The target is the DOT1 domain-containing protein from Saprolegniaceae, and the binder is a nanobody; residues are numbered sequentially along each chain as shown.

Target sequence: MDFHPARLYRNSAPEATVAERLRAAFLEGDYEHLQTLLDEATATTTLCCVNPTSALLALVVDALRDLPRPGTVLSIGSGSGLLEFLLDARLGDDGLDVHGVDIAPINAFAPFFDVVQEDLRPSLQGVTVLLAVYLRRPSLLLTYLNWFPHVHKLVLIGPKNEDPIADATTAAGVGAWGALEVRVMNHTALAPWDMLQVWARHTT
Starting nanobody sequence: EVQLVESGGGLVQAGGSLRLSCAASGSLSSFKRVGWYRQAPGKQRVVVASINTRGIILYSNSVKGRFTISRDNAKNTVYLQMNSLKPEDTAVYYCWLLSRSGKIYWGQGTQVTVSS

Modelled complex:
């Protein structure tokens, strides 16, 4: 039996995926290592529709700068919870807390995640921001804006060509609620096909 | 460095109750979130419950209505009251803290075994 140690060693011990390395870093309790792995990645992982790099998180945090504290950022369709966990950690003691909801029980990272039914209001108080990343059902924006009347800002991240505000009913409802404050496209923190939008509630 | 010591695990019959405690060496008010994870044999460590500094609580769907998380900031202790225990609740339970600077601290774990 001819055995080439380096060759056989590589063949018998498959490399850890990005997702496996991210989970290991999370279990080691090292947010900074987790963030470093994401900042060094050149593509999105299977764990998140966007790459939650330090640069992307900075764009989101900047959108939240002028909001009253304390408050809750409610992420709709949070999935694995990776983005929500990193955002919550980066916010630190800012006075904004992150909470995620999804209809699927696939959360792996965030200890502040709830699995919900589409027609049942989440039991939360103090929601001042809605965050939606790759939202597939535009009507959920209007539902959540109605359920959480103290929301001051809506933050949307997703593909330019699948903008939930392009839906006519959703555009009318969001436009009655607030106005576009910021649109970011072609930014190095975003994939070339993504945009970030910030909508702010009309002042009264 | 923060140290976490869990207690209250053990063997219990299905339908029974246990109360887990986690004593922290530092002030709980200095942590953004505190909570419990569990790891069943051959499975990934998953969230059970958490509570933040504003008193916002989350429970996993599998434990809602049966488990209650609480904290006592004066004693620097987090509790998990576990009622109506099922064999599926058998796991190592880990206390967990998230600091305001984003560091994560894990306890060593305490075994909970629910016999049928």
């Amino acid at each position: 039996m001819d055995f080439h140690p380096a060759r056989l060693y590589r063949n018998s011990a498959p490399e850890a995926t990005v997702a496996e390395r991210l989970r290991a870093a999370f279990l080691e309790g090292d947010y900074e290592h987790l963030q470093t792995l994401l900042d060094e990645a050149t593509a999105t992982t299977t764990l998140c529709c966007v790459n939650p790099t330090s640069a992307l998180l900075a764009l989101v945090v900047d959108a939240l700068r002028d909001l009253p504290r304390p408050g809750t950022v409610l992420s709709i369709g949070s999935g694995s919870g990776l983005l929500e966990f990193l955002l919550d950690a980066r916010l630190g003691d800012d006075g904004l807390d992150v909470h995620g909801v999804d209809i699927a029980p696939i959360n792996a990272f965030a200890p502040f995640f709830d699995v919900v039914q589409e027609d049942l209001r989440p039991s939360l108080q103090g929601v001042t921001v809605l965050l939606a990343v790759y939202l597939r059902r535009p009507s959920l924006l209007l539902t959540y804006l109605n359920w959480f009347p103290h929301v001051h800002k809506l933050v949307l991240i997703g593909p330019k060509n699948e903008d939930p505000i392009a839906d006519a009913t959703t555009a009318a409802g969001v436009g009655a609620w607030g106005a576009l404050e910021v649109r970011v496209m072609n930014h190095t923190a975003l994939a070339p096909w993504d945009m970030l939008q910030v909508w702010a509630r009309h002042t009264t | 460095e923060v140290q976490l010591v869990e207690s209250g695990g053990g063997l219990v019959q299905a339908g029974g109750s246990l109360r887990l405690s986690c004593a922290a060496s530092g002030s709980l008010s200095s942590f953004k979130r505190v909570g419990w994870y569990r790891q069943a044999p051959g499975k990934q460590r998953v969230v059970v419950a958490s509570i933040n500094t504003r008193g916002i609580i989350l429970y996993s769907n599998s434990v809602k209505g049966r488990f209650t998380i609480s904290r006592d900031n004066a004693k620097n202790t987090v509790y998990l009251q576990m009622n109506s225990l099922k064999p599926e609740d058998t796991a190592v339970y880990y206390c967990w803290l998230l600091s305001r600077s984003g560091k994560i601290y894990w306890g060593q774990g305490t075994q909970v075994t629910v016999s049928s």

The structures and the effects reported here are all computed, with each effect judged from the predicted binding interface; none is measured.

Step 1 combines two mutations in the starting nanobody, Arg33→Tyr in CDR1 and Ile104→Lys in CDR3. The outcome of the pair is a predicted loss of binding to the target, and the start remains the running best. Arg33 forms a salt bridge with the target's Asp88, hydrogen-bonds to the backbone of Val98 and packs against Phe112. Ile104 rests on the target's Phe26, Gly29 and Phe85. The model does not place the variant reliably, so its new contacts cannot be read. Lysine probably suits the greasy surface under position 104 poorly, but the two effects cannot be separated.

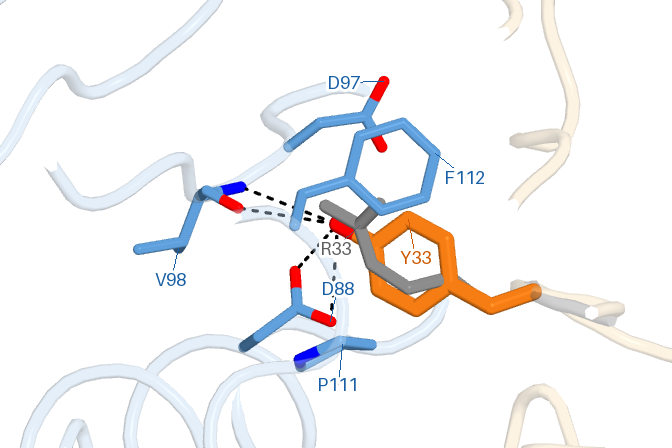
Close-up of Arg33→Tyr, with the old side chain in gray, the new one in orange and target residues Asp88, Asp97, Val98, Pro111 and Phe112 in blue. Here and below, any dashes link polar atoms that lie close in one sampled model; only those that persist from model to model count as bonds in the text.

Step 2 tests Lys32→Gln in CDR1. For this mutation, predicted binding to the target is lower, and the running best is unchanged. In the running best, Lys32 forms a salt bridge with the target's Asp88, packs against it, and hydrogen-bonds to the backbone of Asp88 and Gly92. The glutamine variant has no dependable predicted placement. A likely reason for the loss is charge: glutamine is polar but neutral, so it cannot form a salt bridge with the aspartate.

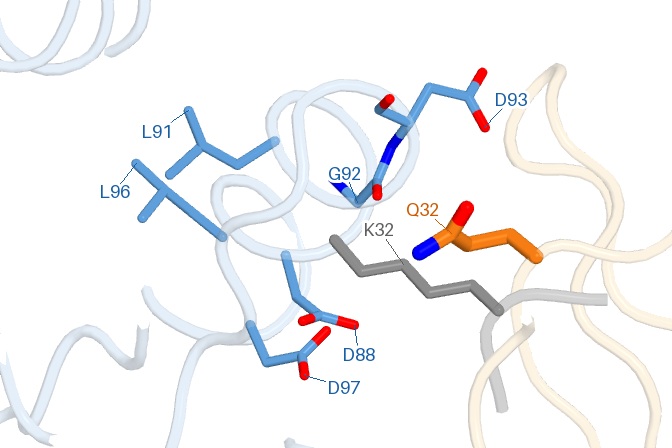
Close-up of Lys32→Gln, with target residues including Asp88, Gly92 and Asp93.

Step 3 tests Ser101→Arg in CDR3. Ser101→Arg vs. the running best: predicted to be equivalent, so the mutation is not carried forward. Serine has only marginal contact with the target's Tyr31, and the much larger arginine does no better. A few contacts elsewhere drop out, among them the packing of the binder's Arg45 on the target's Leu27, without a visible net cost. The side chain at 101 probably matters little because it finds no firm partner on the target.

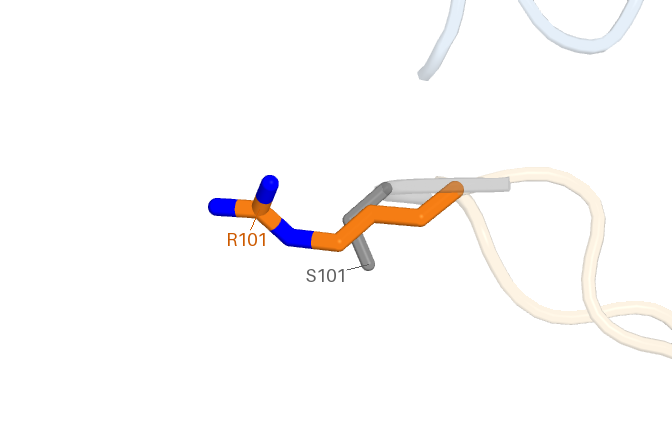
Close-up of Ser101→Arg, where no target residue is close enough to be drawn.

Step 4 pairs two CDR3 mutations, Trp96→Met and Ile104→His. Together they are likely a setback for predicted binding, and the running best stays in place. Trp96 packs against the target's Pro111, while Ile104 covers Phe26, Gly29 and Phe85. The variant's placement is too uncertain to show what replaces these contacts. The pair gives up an aromatic ring at one position and a purely hydrophobic side chain at the other, which may explain the loss, though not which mutation weighs more.

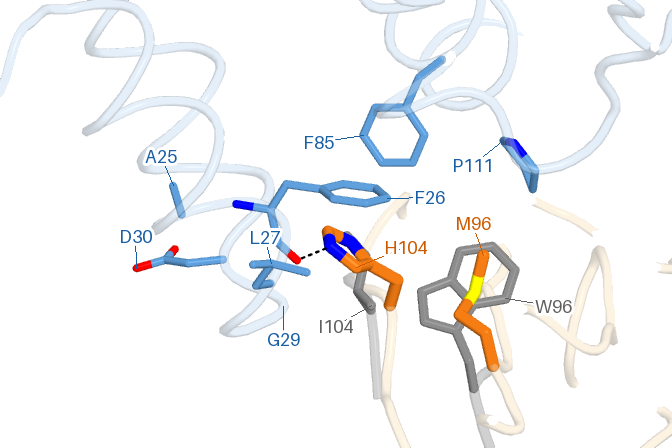
Close-up of Ile104→His and Trp96→Met, with target residues including Phe26, Leu27, Gly29, Phe85 and Pro111.

Step 5 looks at Arg33→Ile in CDR1. Predicted call: the mutation enhances binding, and it is carried forward in the new running best. Arginine's salt bridge with the target's Asp88 and its hydrogen bond to the backbone of Val98 disappear. In their place, isoleucine packs against Pro111 and Phe112. Elsewhere, the binder's Asn61 gains a hydrogen bond to the backbone of Val115 and Leu98 reaches Ala89, while Arg54 loses its hydrogen bond to Thr72. The likely reason is that a hydrophobic side chain suits the proline and phenylalanine, while neighboring Lys32 still supplies a positive charge for Asp88.

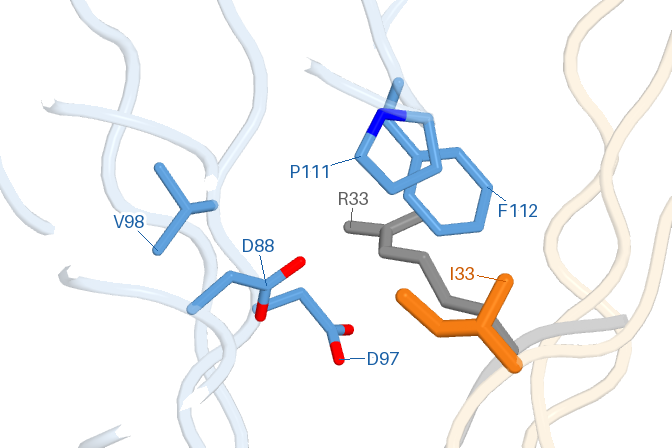
Close-up of Arg33→Ile, with target residues Asp88, Asp97, Val98, Pro111 and Phe112.

Step 6 tests Ile56→Trp in CDR2. Should this mutation be made, recognition of the target is predicted to deteriorate, so the running best is kept. Isoleucine sits at the margin of the target's Asp97 and Phe112, touching both only lightly. Tryptophan instead packs against Leu124 and Gln125. The added contact does not bring better predicted binding; the bulk of the new ring may be hard to accommodate here, but the contacts alone do not settle the matter.

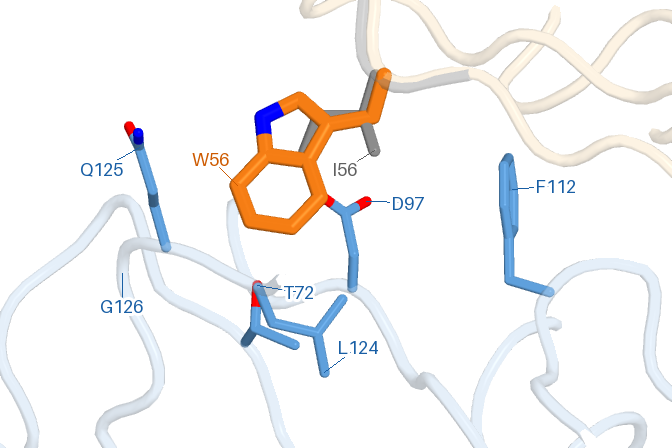
Close-up of Ile56→Trp, with target residues including Asp97, Phe112, Leu124 and Gln125.

Step 7 combines Lys32→Arg in CDR1 with Tyr59→His in CDR2. The outcome of the pair is a predicted gain in binding to the target, and both mutations enter the running best. Arg32 keeps the salt bridge with the target's Asp88 and the hydrogen bond to its backbone, and packs against both Asp88 and Gly92. Position 59 has no lasting contact with the target before or after. Elsewhere, the binder's Ile56 now packs on Phe112 and Trp96 on Phe85. Keeping the positive charge at 32 fits the result, but the gain cannot be assigned to either mutation.

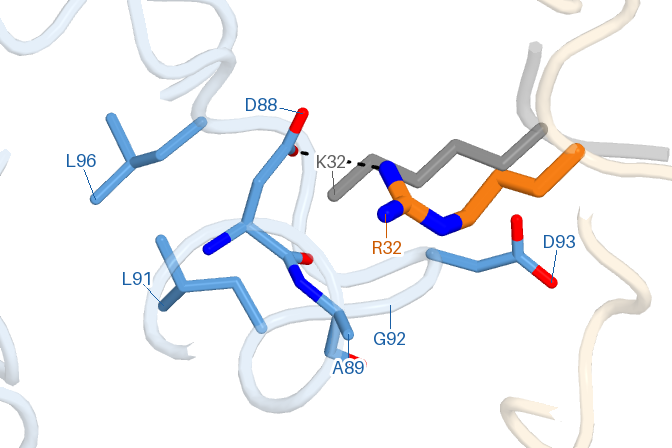
Close-up of Lys32→Arg, with target residues including Asp88, Ala89, Gly92 and Asp93.

Step 8 pairs Ile33→Tyr in CDR1 with Leu58→Lys in CDR2. For this pair, predicted binding to the target is lower, and neither mutation is kept. Tyr33 still packs against the target's Pro111 and Phe112 and adds Asp88. Lys58 gives up Phe113 but holds Phe112, adds His99 and forms a salt bridge with Asp114. Away from the mutations, Trp96 loses Phe85. The local contacts look at least as rich as before, so they do not explain the loss.

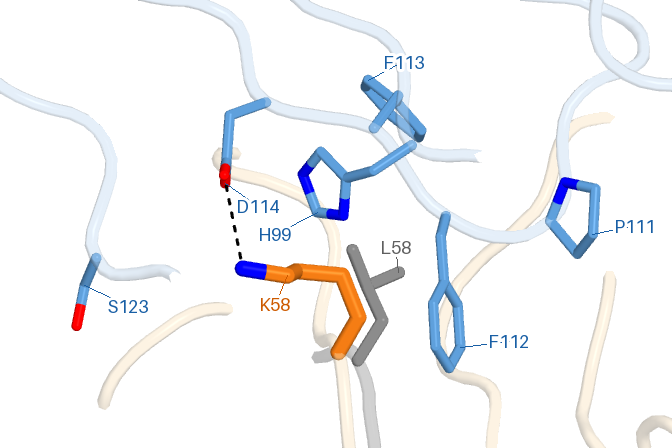
Close-up of Leu58→Lys, with target residues including His99, Phe112, Phe113 and Asp114.

Step 9 tests Ile33→Arg, which restores the starting residue at this CDR1 position. Ile33→Arg vs. the running best: predicted to be much weaker, so isoleucine stays. Arginine recovers the salt bridge with the target's Asp88 and the hydrogen bond to the backbone of Val98, and still packs on Phe112, but loses Pro111. The whole binder also shifts, and Ser50, Asn52 and Trp96 each lose a packing contact. Arg32 already pairs with Asp88, so a second positive charge beside it probably adds little to offset the lost hydrophobic fit.

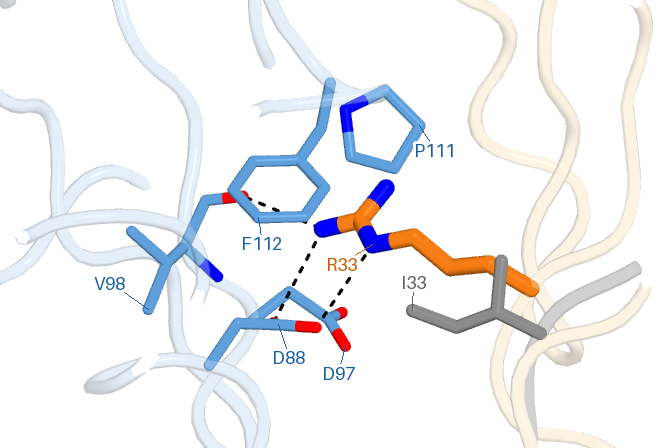
Close-up of Ile33→Arg, with target residues Asp88, Asp97, Val98, Pro111 and Phe112.

Step 10 tests Arg54→Ile in CDR2. The mutation is likely a severe setback for predicted binding, and the running best is unchanged. Arg54 forms a salt bridge with the target's Asp97 and packs against both that residue and Pro70. With isoleucine, the model finds no placement it can support. The probable reason is the loss of charge, since a hydrophobic side chain cannot pair with the aspartate.

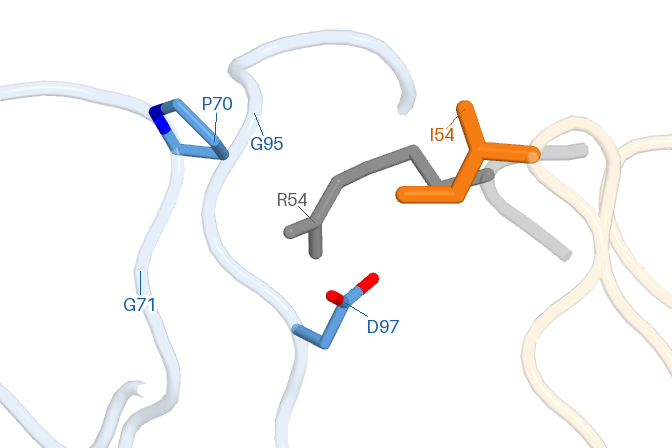
Close-up of Arg54→Ile, the variant laid onto the earlier design's pose, with target residues Pro70, Gly71, Gly95 and Asp97.

Step 11 looks at Arg32→Met in CDR1 together with Gly102→Val in CDR3. Predicted call: the pair strongly reduces binding, and neither mutation is carried forward. Arg32 holds the target's Asp88 through a salt bridge and a backbone hydrogen bond, and packs on Gly92 as well. Gly102 only grazes Tyr31. The variant's own contacts cannot be trusted. Methionine removes the positive charge facing Asp88, a plausible cause, although the part played by valine is not isolated.

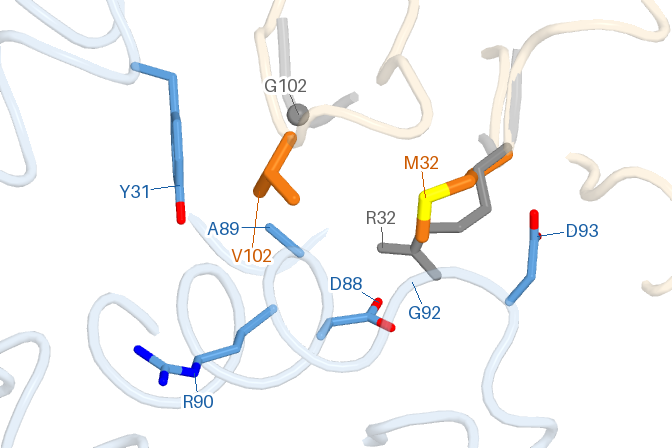
Close-up of Arg32→Met and Gly102→Val, the variant laid onto the earlier design's pose, with target residues including Tyr31, Asp88, Ala89 and Gly92.

Step 12 tests Asn52→Ser in CDR2. Should this mutation be made, recognition of the target is predicted to deteriorate, and asparagine is retained. Asn52 hydrogen-bonds to the target's Asp97 and packs on Phe112. Serine keeps the packing but not the hydrogen bond, and Trp96 loses Phe85 at a distance from the change. Serine's shorter side chain probably fails to reach the aspartate.

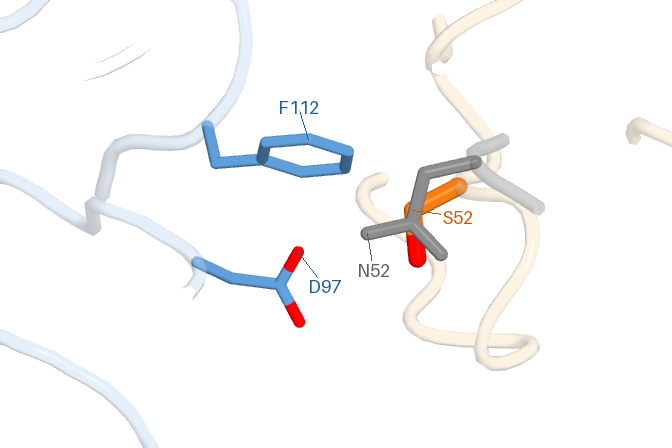
Close-up of Asn52→Ser, with target residues Asp97 and Phe112.

Step 13 combines Leu58→Ser in CDR2 with Gly102→Gln in CDR3. The outcome of the pair is a large predicted gain in binding to the target, and both mutations enter the running best. Leu58 packs on the target's Phe112 and Phe113; Ser58 keeps Phe112 and hydrogen-bonds to the backbone of Phe113. Gly102 hardly meets Tyr31, whereas Gln102 packs on Tyr31 and Ala89 and hydrogen-bonds to the backbone of Ala89. Trp96 also gains Phe26. Both new side chains can form polar contacts that leucine and glycine side chains cannot, but their shares of the gain remain unknown.

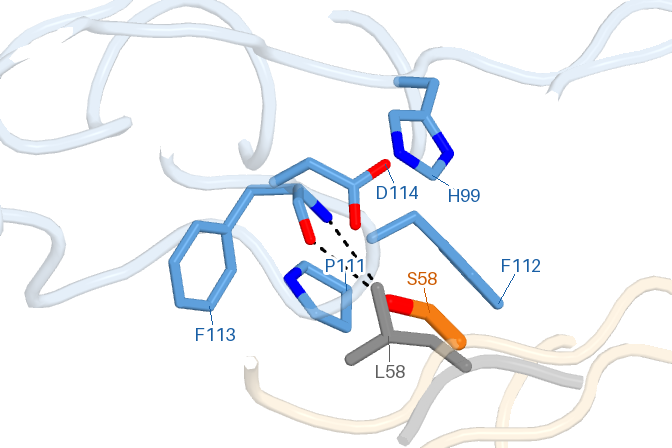
Close-up of Leu58→Ser, with target residues His99, Pro111, Phe112, Phe113 and Asp114.

Step 14 pairs Ile51→Tyr in CDR2 with Arg100→His in CDR3. For this pair, predicted binding to the target is lower, and the running best is kept. Residue 51 makes only slight contact with the target's Phe112 in either form. Arg100 packs on Asp93 and forms a salt bridge with it; His100 still packs there but has a hydrogen bond instead. Arg32 also loses its hydrogen bond to the backbone of Gly92. The weaker charge pairing at position 100 may contribute, but the tyrosine cannot be excluded.

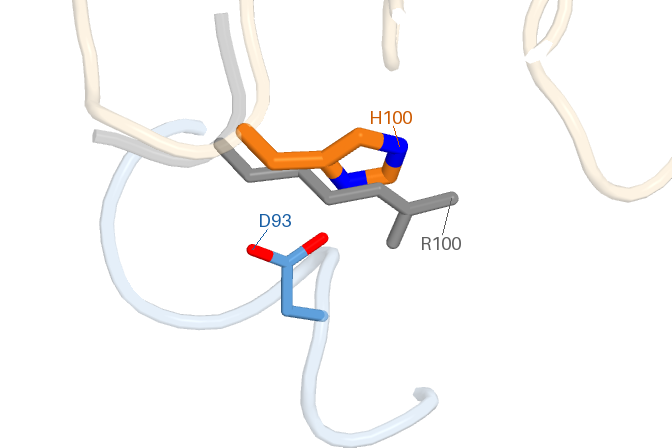
Close-up of Arg100→His, with target residue Asp93.

Step 15 tests Ser50→Lys in CDR2. Ser50→Lys vs. the running best: predicted to be much weaker, so serine stays. Ser50 hydrogen-bonds to the backbone of the target's Pro111 and packs against Pro111 and Phe112. The lysine variant has no trustworthy placement. A long, charged side chain is probably a poor substitute for a small one against this proline and phenylalanine.

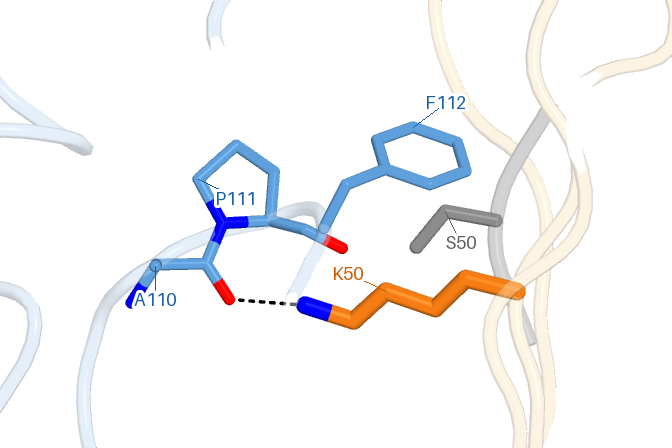
Close-up of Ser50→Lys, with target residues Ala110, Pro111 and Phe112.

The overall best is the design from step 13, which carries Lys32→Arg, Arg33→Ile, Leu58→Ser, Tyr59→His and Gly102→Gln. Its predicted binding is far stronger than that of the start.

Final nanobody sequence: EVQLVESGGGLVQAGGSLRLSCAASGSLSSFRIVGWYRQAPGKQRVVVASINTRGIISHSNSVKGRFTISRDNAKNTVYLQMNSLKPEDTAVYYCWLLSRSQKIYWGQGTQVTVSS

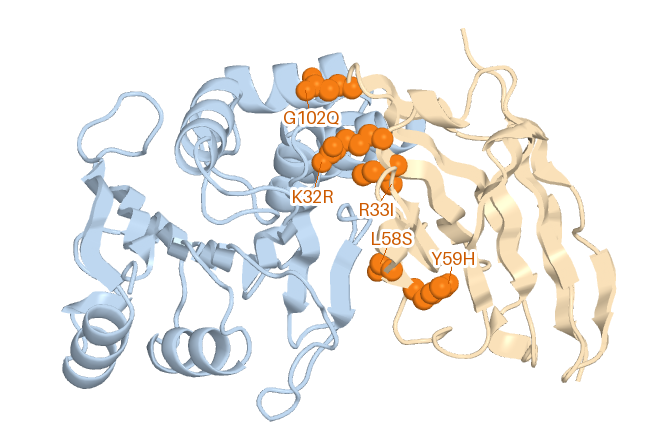
The whole final complex, with the target in pale blue, the binder in pale orange and the side chains that differ from the start as orange spheres.

The predictions favor a binder that matches charge to the target's aspartates and keeps hydrophobic or small side chains against its Pro111 and Phe112. Position 32 needs a positive charge for Asp88: lysine and arginine both serve, and neutral replacements fare worse. Position 54 needs arginine for Asp97, and arginine at 100 appears useful for Asp93, though histidine there is tested only alongside another change. Position 33 favors isoleucine; arginine is worse in direct comparison, and tyrosine fails only in pairs. Position 50 favors a small serine over lysine. Asparagine is preferred to serine at 52, although its hydrogen bond to Asp97 is absent from the final model, so the reason is less secure.

In CDR3, Trp96 and Ile104 cover a hydrophobic patch that includes Phe26 and Phe85, and are best left alone, with the caution that their replacements are tested only in combinations. Ser58 and Gln102 add hydrogen bonds to the target's backbone and arrive together with a large gain, so they are best kept as a pair. Position 101 offers little leverage. The changes to avoid are losing the positive charge at 32 or 54, adding one at 33 or 50, and placing a bulky tryptophan at 56.